Engineer: A tryptophan sits on one strand of this site, with several of the nanobody's side chains gathered around it. The target is an archaeal HicB family antitoxin from a type II toxin-antitoxin system.

Target sequence: MSDGDPTERSSTDPDLPAGWTVWNDEPEGRRILAYRPDVFDGDEFPPACMPTLYVAAGAPNRPASEAEYGTTRVWRVEFFLEPEVELVPARTYDTREEAVAGARELAAEFARGELDYRGAYQVPREEYFDELDELTGE

Starting nanobody: EVKLVESGGGLVQPGGSLRLSCAASGSLARLMLVGWYRQTPGKQRDLVADIFRRRYTNYGDSVKGRFTISRDNTKNTVYLQMNSLKPEDTAVYYCYGADFRFRDYWGQGTQVTVSS

The predicted pose of the binder on its target:
């Protein structure tokens, strides 16, 4: 069992806004950005509600498959707060580089407080929303 | 802390099936990413499959369409269903997990042998 510590992989994108880290980056593959893993780490705010940007190749309505794509695929950016709570509609791009840039743009909008996370929920999460208000908007 | 223990490995004929299980001590829900890697002697560990936050599955190219990963948080268990097994699938299979804090957890491995 290895004790994971923050690595340069989690801070290798100098254009990421404050609070965002690169949680996973596979060359030519998926890229996962996580917001404030130091805050969403346990008791009061569980990791399951950590804002997350997920970049991967796929299709608009299903995962990529060899039969479906041949040599062509789209790149998707999904932004979710909890597994079933998307903050914005998924965005698609022609290349990975464009998707990575799109994810960075969404990360910046979130960090500036420009995205409506209250509107993403049917049930109030006021302590969670108050924490997000405190963390964002700068 | 999470501890991962694999079971279900063994000897199987080509074309056969096997189901691997990985039991987690503590809550499996604390892991963002859970999955399986495999290793043959003298080679690096290769990704077989993983599942991120119960939402996204990812498979190595050589196993797509033959293997299926799933997780059951109520049983604290990750499964790998392996169908249409080939001699090339022979390896030690390791359960793997990663939490939000970038901590990696590895099981001790279970041998899968696909012979003849």
């Amino acid at each position: 069992m290895s004790d994971g510590d923050p690595t340069e992989r989690s801070s290798t994108d100098p254009d990421l806004p404050a609070g965002w880290t690169v949680w996973n980056d596979e060359p030519e593959g998926r890229r996962i950005l996580a917001y404030r893993p130091d805050v969403f780490d346990g008791d009061e705010f569980p990791p399951a509600c950590m804002p997350t940007l997920y970049v991967a190749a796929g299709a608009p309505n299903r995962p990529a498959s060899e039969a479906e794509y041949g040599t062509t695929r789209v790149w998707r950016v999904e932004f979710f707060l909890e597994p079933e709570v998307e903050l914005v509609p998924a965005r698609t791009y022609d290349t990975r580089e464009e998707a990575v840039a799109g994810a960075r743009e969404l990360a910046a909008e979130f960090a500036r407080g420009e995205l409506d996370y209250r509107g993403a929920y049917q049930v109030p999460r006021e302590e969670y929303f108050d924490e997000l208000d405190e963390l964002t908007g700068e | 802390e999470v501890k991962l223990v694999e079971s279900g490995g063994g000897l199987v004929q080509p074309g056969g099936s096997l189901r691997l299980s990985c039991a987690a001590s503590g809550s499996l829900a604390r892991l963002m990413l859970v999955g399986w890697y495999r290793q043959t002697p003298g080679k690096q560990r290769d990704l077989v499959a993983d599942i991120f936050r119960r939402r996204y599955t990812n498979y190595g190219d050589s196993v797509k369409g033959r293997f299926t990963i799933s997780r059951d948080n109520t049983k604290n268990t990750v499964y790998l269903q392996m169908n249409s097994l080939k001699p090339e699938d022979t390896a030690v299979y390791y359960c793997y997990g990663a939490d939000f804090r970038f901590r990696d957890y590895w099981g001790q491995g279970t041998q899968v042998t696909v012979s003849s």

Numbering runs sequentially along each chain, without an antibody scheme. How do they meet?

Analyst: All structures and binding changes here are computed, not measured. That tryptophan is the target's Trp23, contacted by CDR1, CDR2 and CDR3. CDR2 also covers the target's Tyr54 and Phe80 and reaches its acidic Glu78 and Glu86.

Engineer: What is your verdict on A98V in CDR3: help, hindrance or neither?

Analyst: A predicted hindrance, so it is dropped. The binder's Ala98 rests against target Trp23. Valine keeps that contact and reaches target Arg9 too, so the contacts don't explain the loss, though a branched side chain may fit awkwardly here.

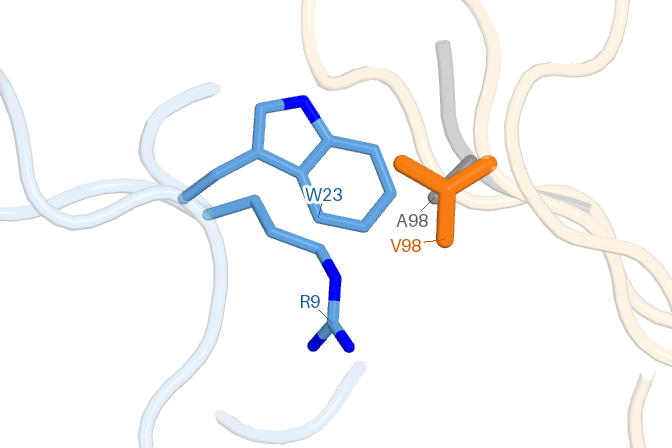
A98V beside target Arg9 and Trp23, with the old side chain gray, the new one orange and target residues blue. Dashes in these pictures mark polar contacts in a single prediction; the description keeps to bonds found in a majority of the models.

Engineer: Is R55L+D99L expected to keep, gain or lose binding?

Analyst: Likely to lose it. In CDR2, Arg55 forms salt bridges with target Glu78 and Glu86, which leucine cannot do. In CDR3, position 99 loses its backbone hydrogen bond to target Trp23. Either could be responsible, and neither swap stays.

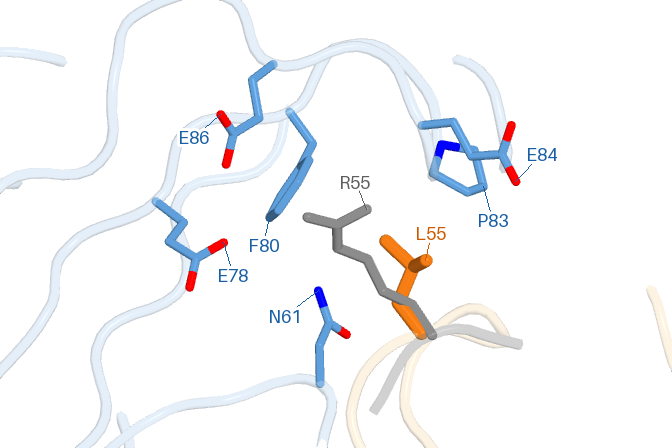
R55L with target Glu78, Phe80, Pro83 and Glu86.

Engineer: Does Y56V+R103Q bind worse?

Analyst: Yes, far worse by prediction, and the variant finds no reliable placement. CDR2's Tyr56 lies against target Tyr54, Glu78 and Phe80, whereas CDR3's Arg103 has no lasting contact. Losing the ring is the likelier cause, but that is uncertain. The starting design stands.

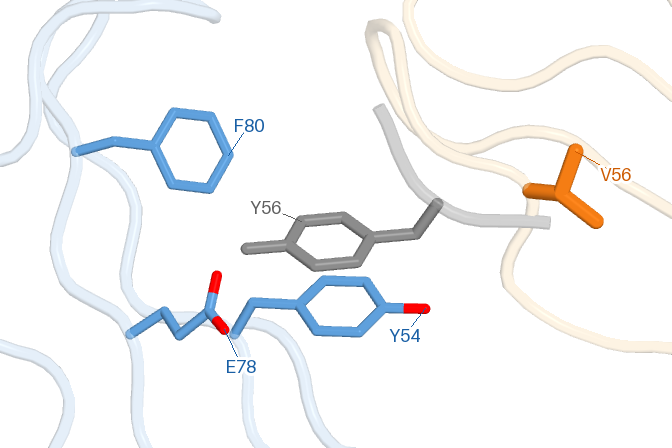
Y56V laid onto the earlier design's pose, with target Tyr54, Glu78 and Phe80.

Engineer: And R54M+Y56F, both in CDR2: help or hindrance?

Analyst: A predicted help, and this becomes the working design. The binder's Phe56 keeps the ring contacts but gives up the hydrogen bond to target Glu78, so the hydroxyl looks dispensable. Binder position 54 makes no lasting contact either way. The binder's Asp50 also stops sitting close to the like-charged target Glu26. Neither swap can take the credit alone.

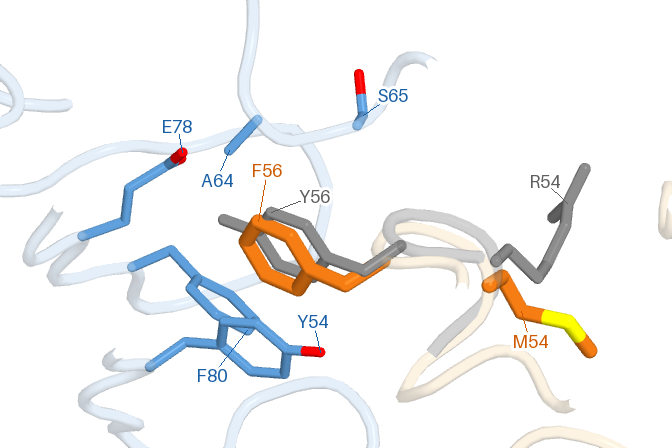
R54M+Y56F with target Tyr54, Glu78 and Phe80.

Engineer: Should M32F in CDR1 keep, gain or lose binding?

Analyst: Likely to gain, and it joins the working design. Methionine touches target Trp23 and Met50. Phenylalanine retains both and adds Pro47 as the binder shifts. A broad, flat ring probably fills this hydrophobic patch better.

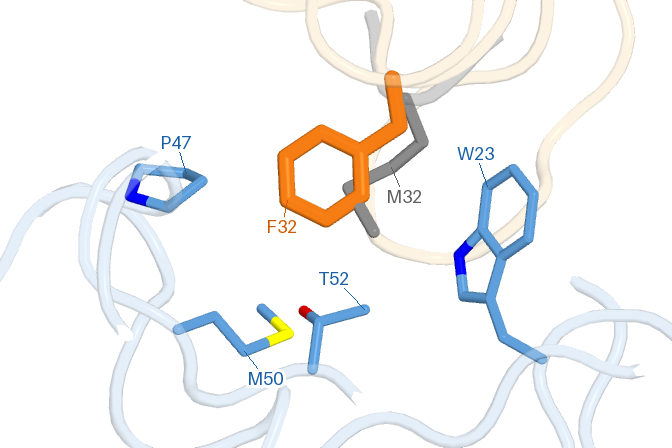
M32F with target Trp23, Pro47 and Met50.

Engineer: Is R103K+D104Q, in CDR3, going to bind worse?

Analyst: No, about equally in the prediction, so the working design is unchanged. The binder moves somewhat, but position 103 still has no stable partner, and Asp104 had only a glancing contact with target Pro6 and Thr7 to lose.

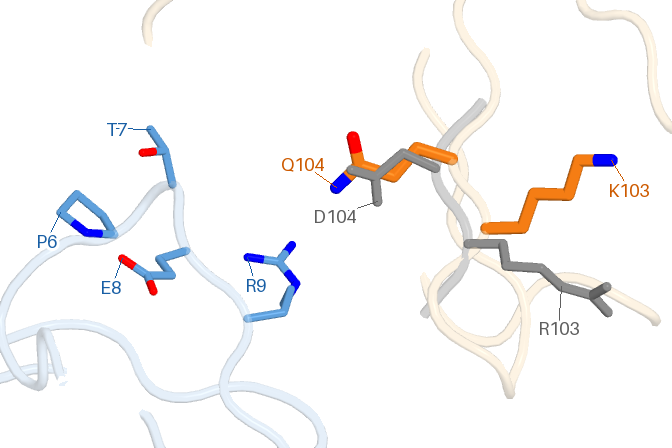
R103K+D104Q near target Pro6, Thr7, Glu8 and Arg9.

Engineer: Does A29S in CDR1 help or hinder?

Analyst: Neither, as modelled, and it is not kept. Neither alanine nor serine engages the target. The binder's Tyr96 and Asp104 pick up polar contacts with target Arg9, without an evident benefit.

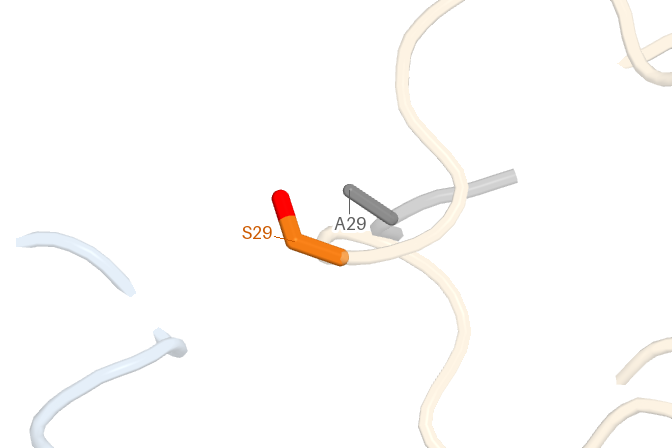
A29S, with no target residue close enough to be drawn.

Engineer: What is expected of L33I+R53V+R55L: binding kept, gained or lost?

Analyst: Likely lost, by a wide margin, so all are discarded. CDR2's Arg53 hydrogen-bonds to target Thr52 and the backbone of Ala48 and Met50, which valine's side chain cannot do. Leu55 again forfeits the salt bridges, CDR1's Ile33 only grazes target Trp23, and the binder shifts. The blame cannot be divided.

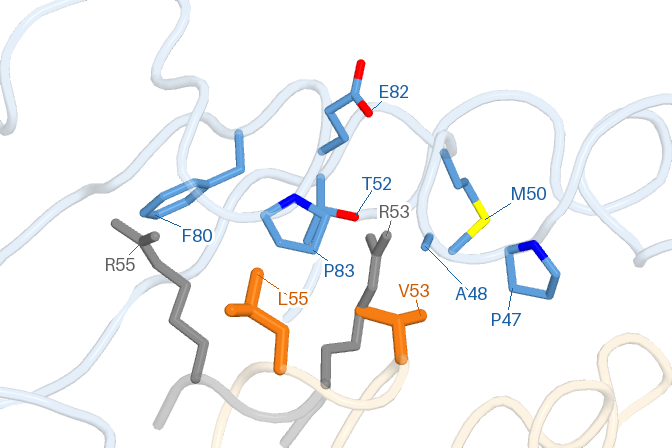
R53V+R55L with target Ala48, Met50, Thr52, Phe80 and Pro83.

Engineer: Does F100W+R101D in CDR3 bind worse?

Analyst: No, the prediction is about level, and it is not adopted. In a shifted pose, tryptophan covers target Asp41, Pro47 and Met50 as phenylalanine does. Asp101 loses arginine's salt bridge to target Asp41. The swaps may offset each other, or both may matter little.

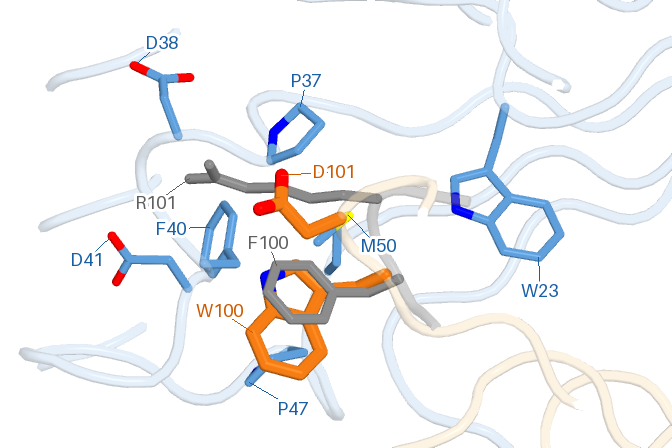
F100W+R101D with target Trp23, Asp41, Pro47 and Met50.

Engineer: Your verdict on F100V+D104W, also in CDR3?

Analyst: A large predicted hindrance, so both go. Valine keeps the ring's target partners and adds Pro37, while Trp104 settles against target Pro6 and Thr7. Those contacts don't explain the drop. Valine may touch the same residues while covering less of them.

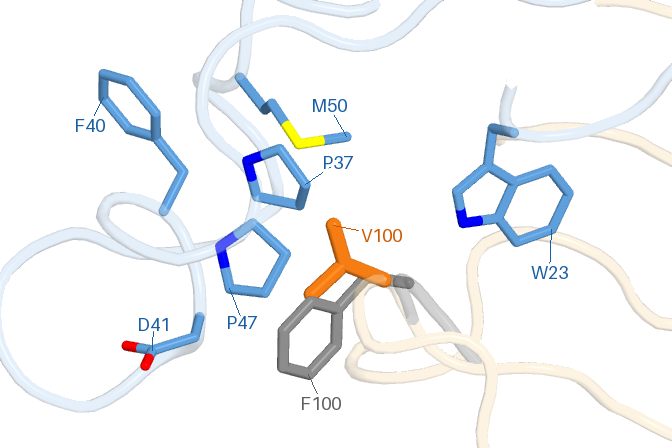
F100V with target Trp23, Pro37, Asp41, Pro47 and Met50.

Engineer: Does F100L alone keep, gain or lose binding?

Analyst: Likely to lose, so Phe100 stays. Leucine preserves the backbone hydrogen bond to target Trp23 and reaches Pro37, but lets go of Met50. This suggests that being hydrophobic is not enough here, and that a ring's breadth matters.

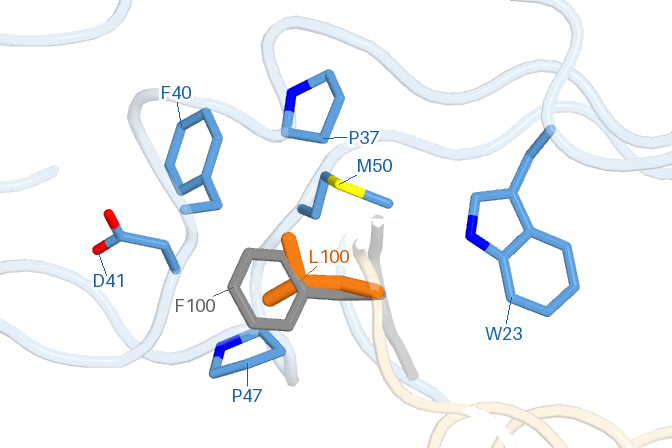
F100L with target Trp23, Pro37, Pro47 and Met50.

Engineer: Is F52V in CDR2 going to bind worse?

Analyst: Yes, far worse in the model, and it is set aside. The binder's Phe52 spans target Trp23, Ile32, Thr52, Tyr54 and Phe80. Valine reaches only Ile32 and Tyr54, and the binder repositions. The ring appears to anchor the middle of the interface.

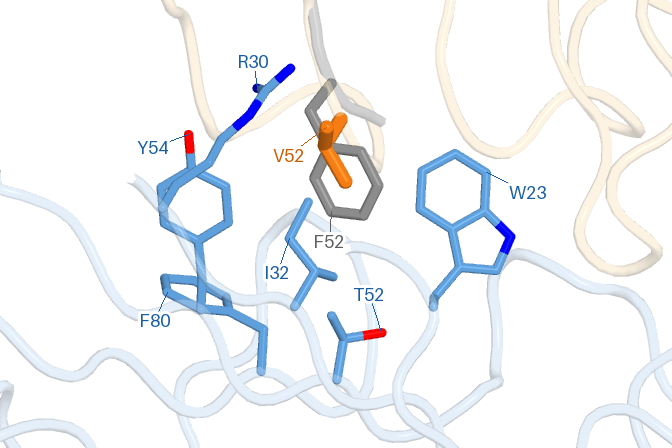
F52V with target Trp23, Ile32, Thr52, Tyr54 and Phe80.

Engineer: Is R53Y+A98N a help, a hindrance or neither?

Analyst: A large hindrance by prediction, and neither is kept. Tyr53 still bonds to the target's backbone but loses its Thr52 and Phe80. Asn98 adds a hydrogen bond to target Trp23, yet the binder's Leu33 and Phe100 lose their hold on that residue. A larger side chain at 98 may disturb its neighbours, though either swap could be responsible.

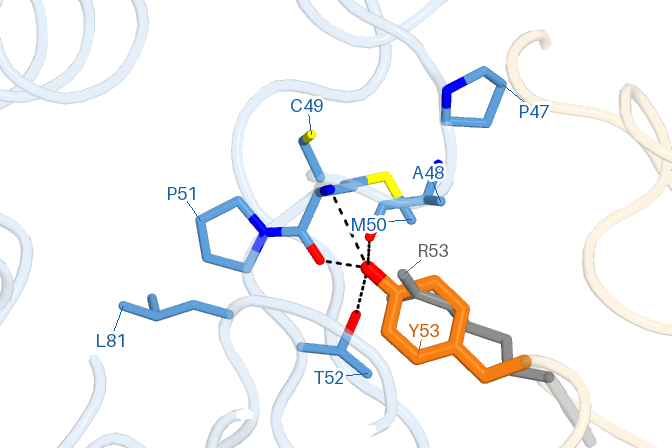
R53Y with target Ala48, Met50 and Thr52.

Engineer: Should F52Y+F100S+D104E keep, gain or lose binding?

Analyst: Likely to lose heavily, so the working design stands. The binder shifts, but its Tyr52 retains phenylalanine's partners and Glu104 gains a salt bridge to target Arg9. Ser100 abandons target Asp41 and Met50. That fits a need for a ring at 100, although burying Tyr52's hydroxyl could also cost something.

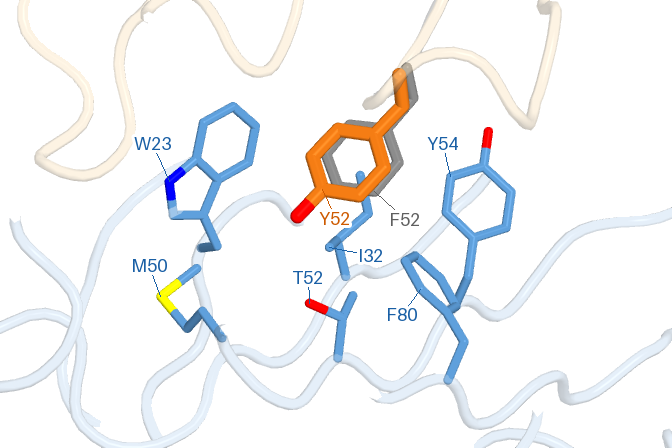
F52Y with target Trp23, Ile32, Thr52, Tyr54 and Phe80.

Engineer: Does R53N bind worse?

Analyst: Yes, it is predicted to, so Arg53 stays. Asparagine bonds to target Thr52 but misses Phe80 and the backbone of Ala48 and Met50. The pose changes, and the binder's Arg55 loses target Glu86. Arginine probably suits this spot by combining reach with hydrogen-bond donors.

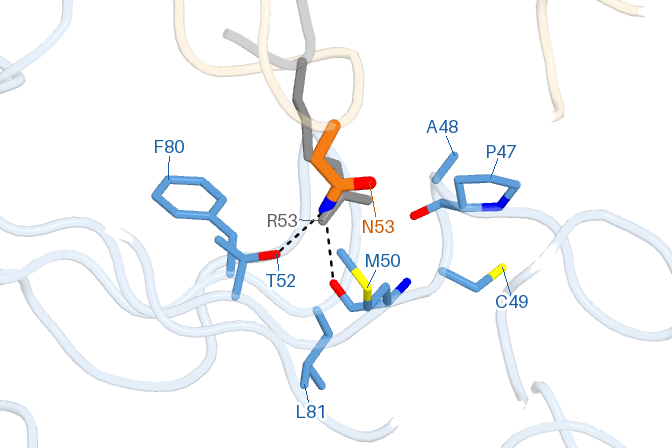
R53N with target Ala48, Met50, Thr52 and Phe80.

Engineer: What about L33M+F100W+F102S: help, hindrance or neither?

Analyst: A predicted help, and all enter the working design. Met33 keeps leucine's contact with target Trp23. Trp100 adds contact with target Pro37 and a hydrogen bond to its backbone. In CDR3, Phe102 simply leans on target Arg9 and Trp23, whereas the small, polar serine hydrogen-bonds to both. The binder's Arg101 loses its salt bridge to target Asp41. The new hydrogen bonds plausibly contribute, but no swap is isolated.

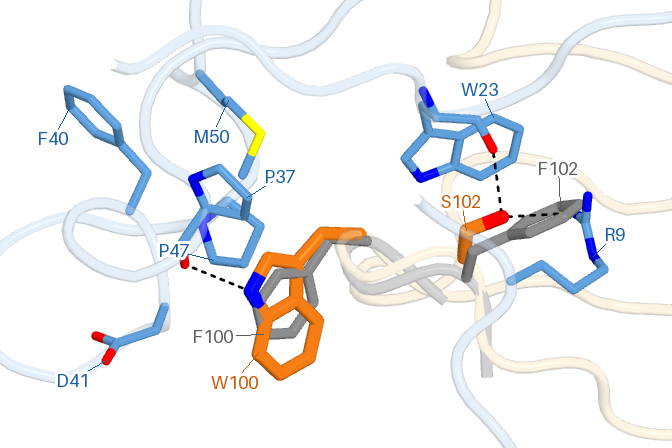
F100W+F102S with target Arg9, Trp23, Pro37 and Met50.

Engineer: Is F56M+W100R+Y105F expected to keep, gain or lose binding?

Analyst: Likely to lose, so none is carried forward. Met56 touches the same target residues without a ring. Arg100 adds a hydrogen bond to the backbone of target Phe40 but loses Met50, and CDR3's Phe105 loses tyrosine's contact with target Pro6. Any of these could contribute.

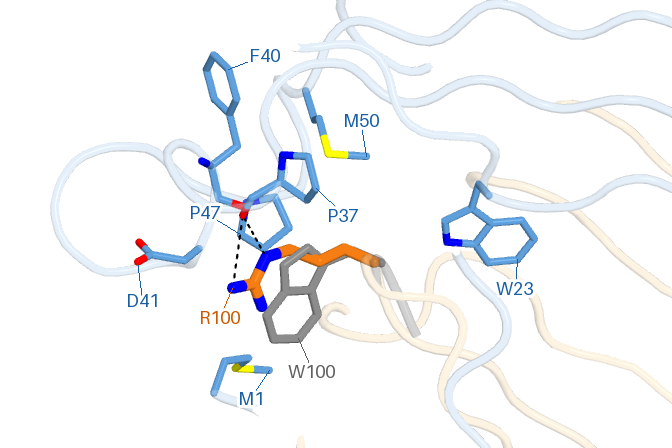
W100R with target Trp23, Pro37, Phe40, Asp41 and Met50.

Engineer: Which design comes out best overall?

Analyst: The one carrying M32F+L33M+R54M+Y56F+F100W+F102S. It is predicted to bind far better than the start, with a confidently modelled interface.

Final sequence: EVKLVESGGGLVQPGGSLRLSCAASGSLARLFMVGWYRQTPGKQRDLVADIFRMRFTNYGDSVKGRFTISRDNTKNTVYLQMNSLKPEDTAVYYCYGADWRSRDYWGQGTQVTVSS

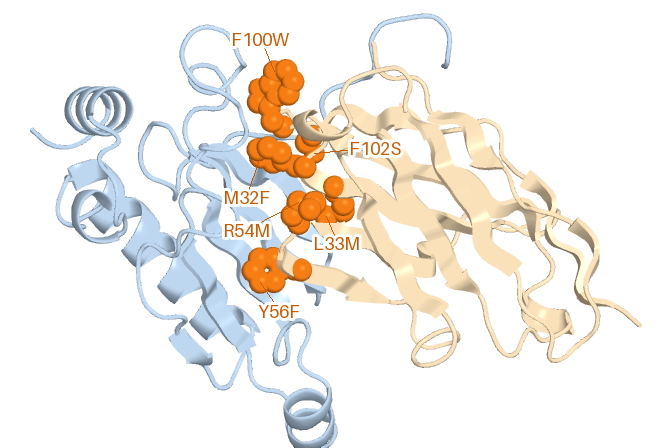
The final complex, with the target pale blue, the binder pale orange and side chains that differ from the start as orange spheres.

Engineer: What does this target want from a binder?

Analyst: The predictions favor aromatic rings over its hydrophobic surface. That means binder Phe52 between target Trp23 and Phe80, Phe32 and Trp100 or Phe100 against target Pro47 and Met50, and probably Phe56 beside target Tyr54.

Around those rings, they favor Arg53 for reaching the target's backbone and alanine at 98. Arg55 facing the target's glutamates and Ser102 bonding to its Arg9 and Trp23 also look suitable, though their support comes only from combined swaps.

They argue against shrinking the rings at 52 or 100, replacing Arg53, or adding bulk at 98. Extra contacts elsewhere do not appear to make up for those changes.